A phenylalanine lies exposed on a β-strand of esterase HI_1161 from Flavobacteriales, with charged side chains nearby. This surface is the site for a ranked series of nanobody variants. Structures and binding effects alike are computed rather than measured, and may be mistaken.

Target: MNEQDILQKFNEMSKNTLLETLDIEFTAVGEDFLSGKMPVTPKVHQPFGLLHGGASIVLAETLGSTLSNIILHSDDFVAVGQHVDANHLRPKKEGTIFGHATVVKQGRTSHLIKIEIKDENDKLICYTHLTNAIISKKHV

Starting nanobody: QWQLVESGGGLVQAGGSLRLSCTASGFKGRIIMYGWYRQTAGNEREWVAFIFQNGTMEYADSVKGRFTISRDNAKNTVYLQMNSLKPEDTAVYYCAAYISKDFTETHWGQGTPVTVSS

Backbone model:
């Protein structure tokens, strides 16, 4: 399956999920990366009208977990989120944020993924690491 | 060494059209997104449009409906078709590229000036 087919499939799989609710779209994929975007509208604002830090983390975790399962490519195992850290470095009121997930370490029992989120003007909004645990599907 | 080479700028009357081109070469990674930005004297660069690997396009509100971004992957070239030009569109236009291995650094072209006269 080529990269365009992968992106189309994952964007179709986003229907009726939190990803659709937040209008998250996957925009680029390769061997060790996955990119996506999310609009910044009132539905992702915190009470004072700025992008909620938790919404940034949803984008980051979405990209990181999806990438982890792409590279795992297993009928018997699945990658599930275990830990996320985030630094919120710049506010955003409107427009779009753009996330890019890259593999830092692919271990046998865990993956470490880095996710960087930027605005349209290349300013870093949020910097994150996601640790995914690799577990057997038969014990899930 | 990587290059981004813009062309197509110039002088045009209000209401006219221009097509900007930007050809990429020498990058050591996959280009995952192309962008166009513009800059007027005394101001920071302003985002104009993006085109992503999956073909999705985004536009600044000020150009929506008038400008169209597109690409030709076989030629490693991105285009900006600018229609219904206004004097406010006068700026130096910059091509940008984002690569998979260096998302922390935007790669910029040299810029191509566009002047829209009334």

Numbering runs sequentially along each chain, without an antibody scheme, making that phenylalanine target F98. Each candidate is compared with the working design, the best so far, which is initially the starting nanobody.

As a variant of the working design, I32T is predicted to bind about equally well. In CDR1, isoleucine rests against target A28 and F33, and threonine keeps both contacts. Both side chains branch at the β-carbon, so shape may matter more here than a little added polarity. I32 stays.

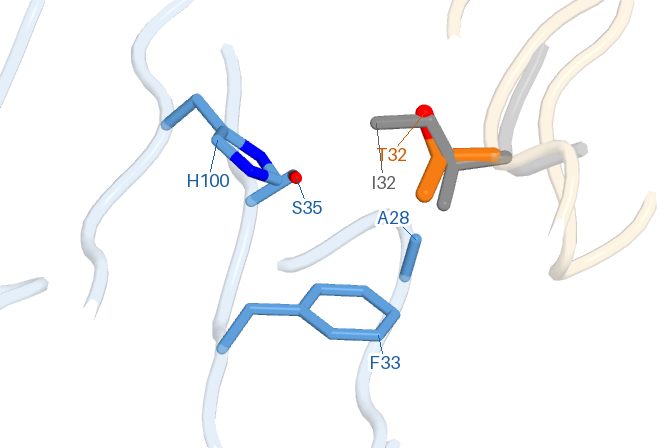
I32T near target A28 and F33, with the old side chain gray, the new one orange and target residues blue. Only one of the repeated predictions is pictured each time, with dashes for its possible hydrogen bonds; the text goes by what most predictions agree on, which may be fewer bonds.

For N54D, the prediction is greatly impaired binding. In CDR2, N54 hydrogen-bonds to target E25 and the backbones of F26 and T27, whereas the variant cannot be placed reliably. Aspartate lacks the amide's hydrogen-bond donor and would bring negative charge toward E25, which probably explains the loss.

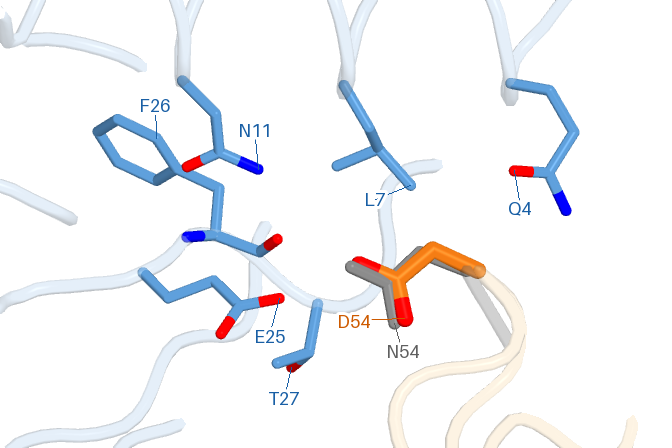
N54D laid onto the earlier pose, near target E25, F26 and T27.

The E58Y variant shows much poorer predicted binding. E58 of CDR2 lies against target K37 and forms a salt bridge with it. The candidate's position is uncertain, but a bulky, neutral tyrosine would be unable to preserve that charge pair.

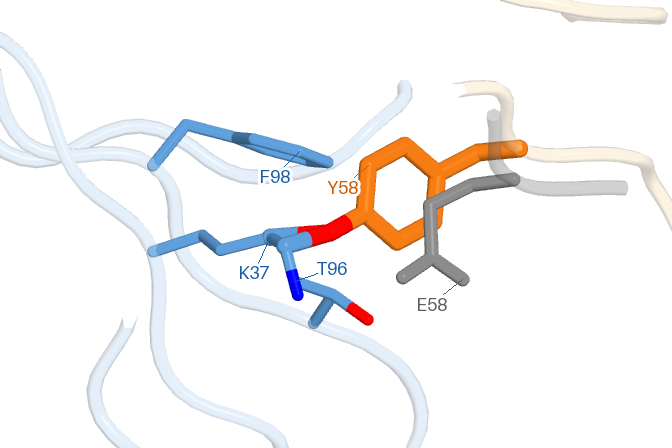
E58Y beside target K37, T96 and F98.

For modelled binding, S100T is harmful. In CDR3, S100 touches target F33 and hydrogen-bonds through its backbone to target H100. Threonine keeps the first contact and loses the bond, perhaps because its extra methyl group shifts the loop.

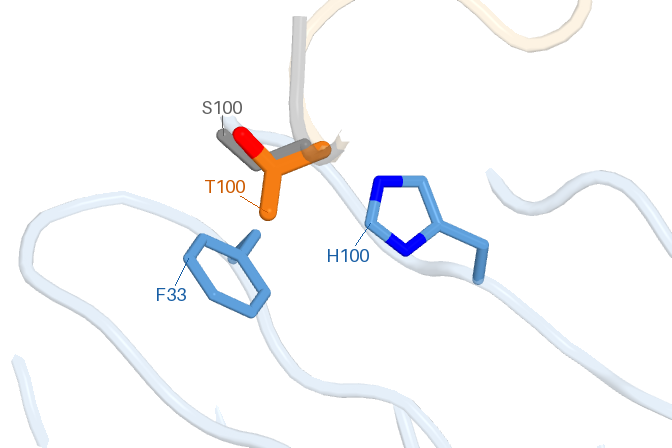
S100T with target F33 and H100.

Built from the working design, I32W is expected to be a far weaker binder. No dependable arrangement replaces the isoleucine's fit against target A28 and F33. Since threonine is tolerated here, the large indole ring is the likely problem.

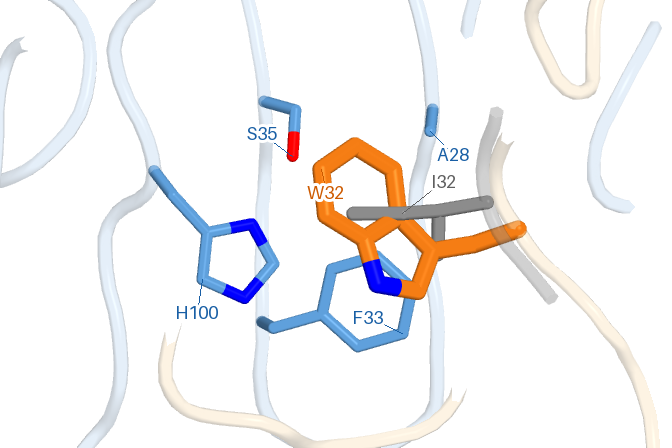
I32W among target A28, F33, S35 and H100.

As a variant of the working design, I32F+Q53D+T106R is a much weaker predicted binder. It puts a ring at position 32, replaces the CDR2 glutamine that hydrogen-bonds to target Q4 and V29, and removes the CDR3 threonine bonded to target D122. With the new contacts unresolved, no single edit can take the blame.

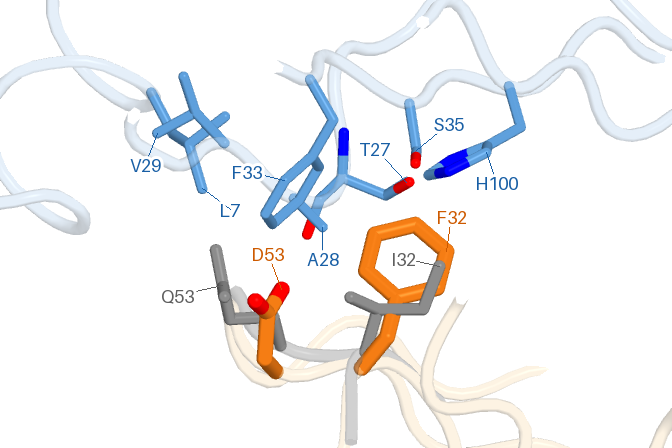
Q53D and I32F laid onto the earlier pose, near target A28, V29 and F33.

For T56K+E58D+F103W, the model gives severely impaired binding. In CDR2, lysine replaces a threonine bonded to target E25 and could repel target K37, while aspartate shortens the acid that reaches K37. In CDR3, tryptophan enlarges the ring lying against target H100 and K118. The complex is too uncertain to separate these effects.

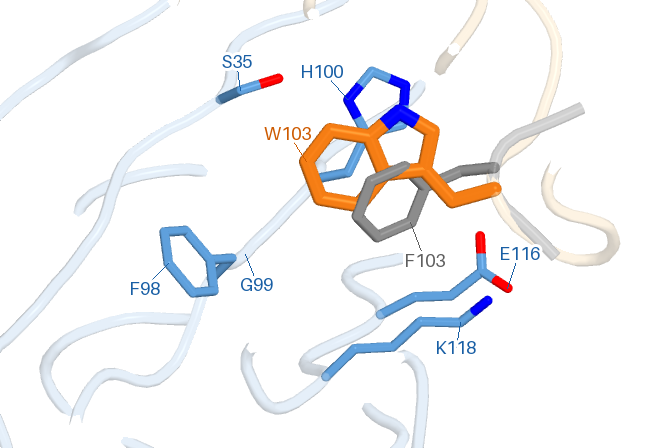
F103W near target F98, H100, E116 and K118.

The F52R variant shows far poorer computed binding. F52 of CDR2 nestles among target T27, K37 and F98, and the arginine version finds no clear placement. Plausibly, this patch wants a nonpolar partner and resists a positive charge beside K37.

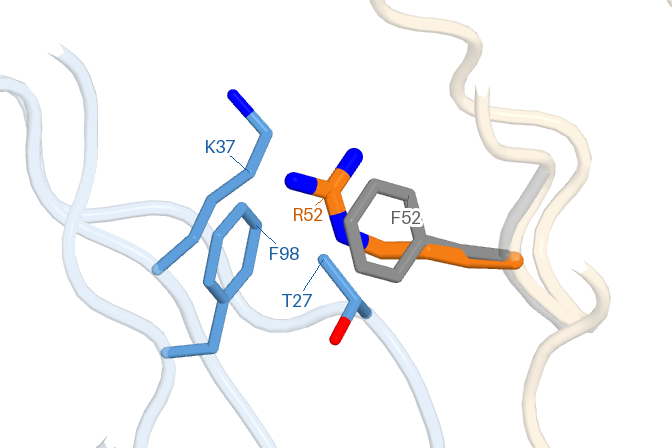
F52R laid onto the earlier pose, with target T27, K37 and F98.

For predicted binding, R30E+F52H+T56V is very harmful. It reverses the CDR1 charge paired with target E3, makes position 52 more polar, and removes the hydroxyl that can bond to target E25. Any of these could contribute, and no trustworthy structure tells them apart. The starting nanobody remains the working design.

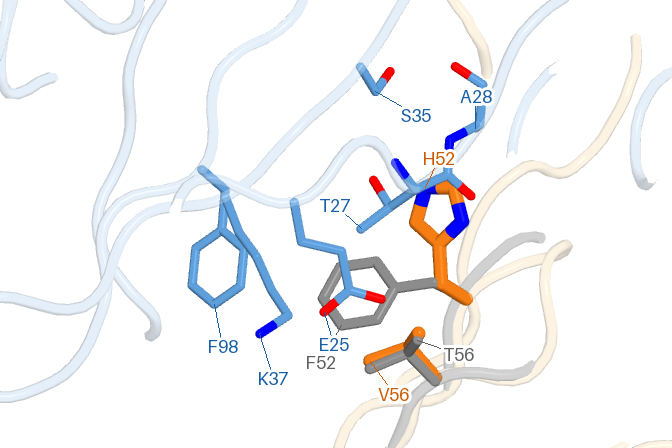
F52H and T56V laid onto the earlier pose, near target E25, T27, K37 and F98.

Built from the working design, M33R is predicted to be a far stronger binder. In CDR1, methionine has no consistent contact with the target, while arginine reaches target F98. Its long chain and flat, charged tip suit an aromatic ring, so a cation–π interaction may contribute. M33R is carried forward.

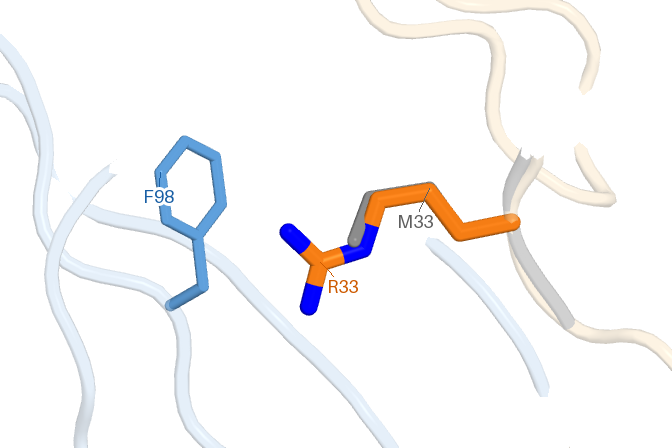
M33R beside target F98.

As a variant of the new working design, F52M+Y98R+T104S is a stronger predicted binder. M52 keeps nonpolar contact with target T27 and F98 but leaves K37. In CDR3, binder Y98 only grazes target D122, whereas arginine forms a salt bridge with it, despite approaching the positive target K118. S104 brushes K118 and gives up threonine's faint contact with target E116.

Elsewhere, binder R33 gains a salt bridge to D122, and binder E58 meets target F98. The added charge pairs may explain the gain, but no edit is isolated. All three enter the working design.

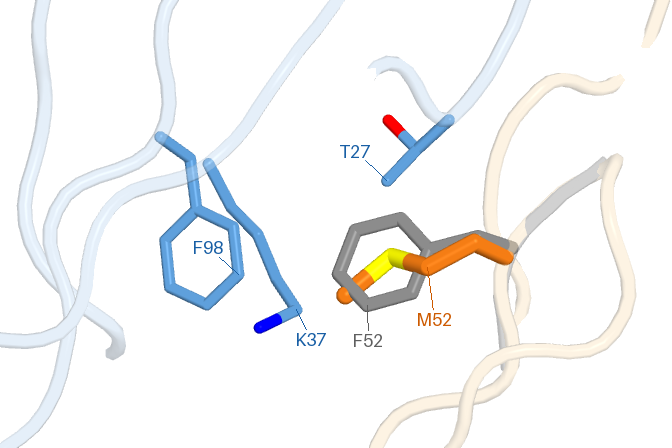
F52M with target T27, K37 and F98.

For F103W, the prediction is essentially unaltered binding. Either ring lies against target H100, E116 and K118, although tryptophan loses a backbone hydrogen bond to K118. Its larger surface may compensate. This tolerance suggests that T56K or E58D drives the earlier loss with F103W, though the background now differs. F103 stays.

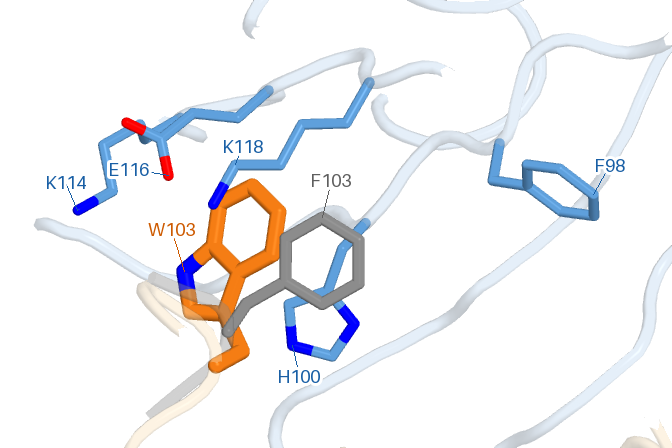
F103W alongside target H100, E116 and K118.

The T106L variant shows better predicted binding. This CDR3 position trades a hydrogen bond to target D122 for close packing against the same residue. Binder S104 gains a backbone hydrogen bond to target K118, while binder R33 loses its salt bridge to D122. Leucine may seat the loop well enough to outweigh the lost polar contacts. It joins the working design.

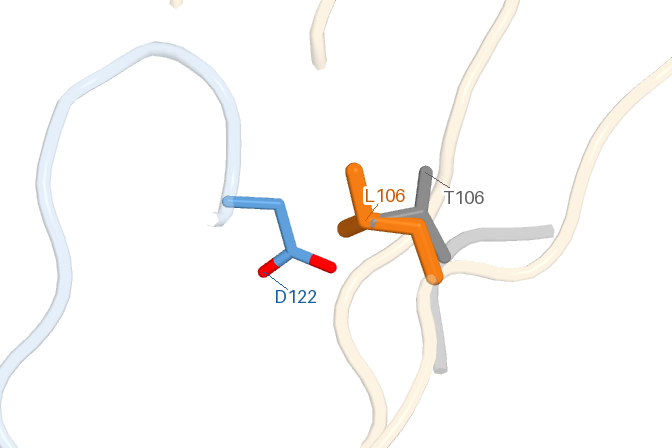
T106L beside target D122.

For modelled binding, N54L is very harmful. Leucine touches target Q4 and L7 in place of the hydrogen bonds to E25, F26 and T27. Binder T56 also loses its packing against E25, and a new bond from binder Q53 to target E3 evidently does not compensate. Nonpolar contact seems a poor substitute for this polar network.

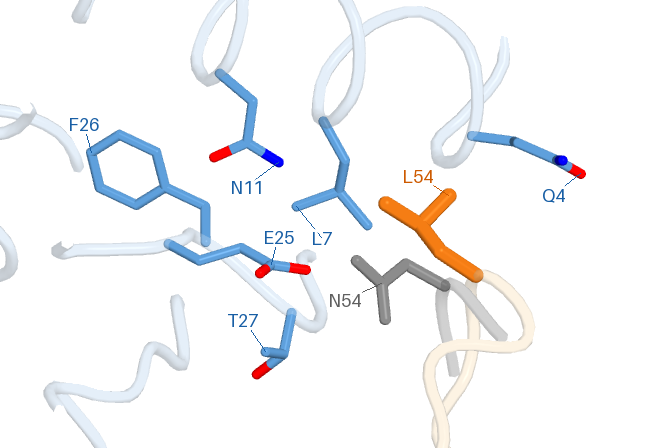
N54L near target Q4, L7, E25, F26 and T27.

Built this time from the current working design, N54D is the weaker binder in the model. Aspartate retains the contact and backbone bond with target T27, and binder Q53 gains a bond to target E3, but the bonds to E25 and F26 disappear. Every replacement tried at position 54 thus points to a need for the amide's donor group.

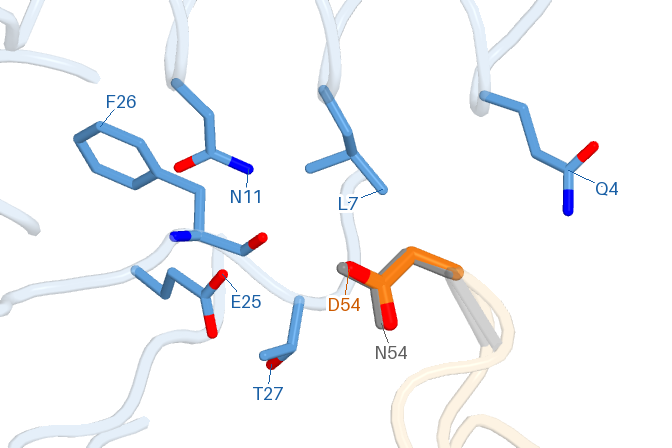
N54D with target E25, F26 and T27.

As a variant of the working design, R30F+S100D+S104V is predicted to bind far more weakly. Binder F30 and D100 still touch target F33, but position 30 loses its salt bridge to target E3 and position 100 its backbone bond to target H100. V104 preserves the backbone bond to target K118. The lost polar contacts are plausible causes, though their shares are unknown, and the candidate is set aside.

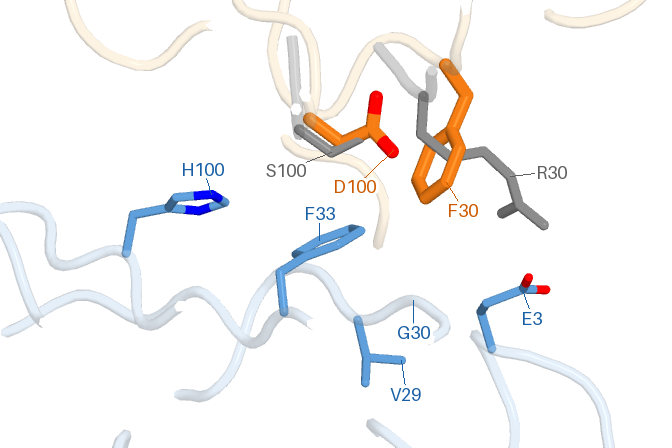
S100D and R30F near target E3, F33 and H100.

The best design overall carries M33R+F52M+Y98R+T104S+T106L. It is predicted to bind far better than the start, and its interface is modelled with confidence.

Final nanobody: QWQLVESGGGLVQAGGSLRLSCTASGFKGRIIRYGWYRQTAGNEREWVAFIMQNGTMEYADSVKGRFTISRDNAKNTVYLQMNSLKPEDTAVYYCAARISKDFSELHWGQGTPVTVSS

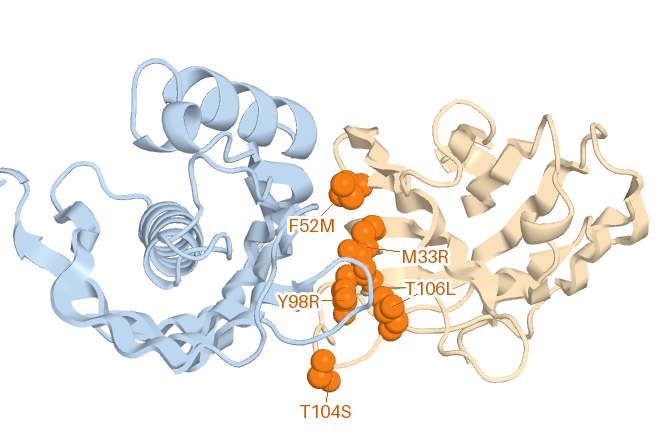
The final complex, with the target pale blue, the binder pale orange and side chains that differ from the start as orange spheres.

Against this target, the predictions favor nonpolar cover for F98, surrounded by well-matched polar contacts. Binder F50 and M52 supply the cover. Arginine is favored at binder position 33, although it has no steady contact in the final complex to explain its role there. In CDR2, the amide of N54 and the hydroxyl of T56 suit the target strand around E25, while Q53 bonds to the backbone farther along. Binder R30, E58 and R98 offer opposite charges to target E3, K37 and D122, and framework Y37, E44 and W47, never edited, meet the target loop from E120 to K123.

The predictions also favor a compact, branched side chain at binder position 32, serine at 100, an aromatic ring at 103 and leucine at 106. They argue against a large ring at 32, arginine at 52, an acid or leucine at 54, and giving up the glutamate at 58 that pairs with target K37.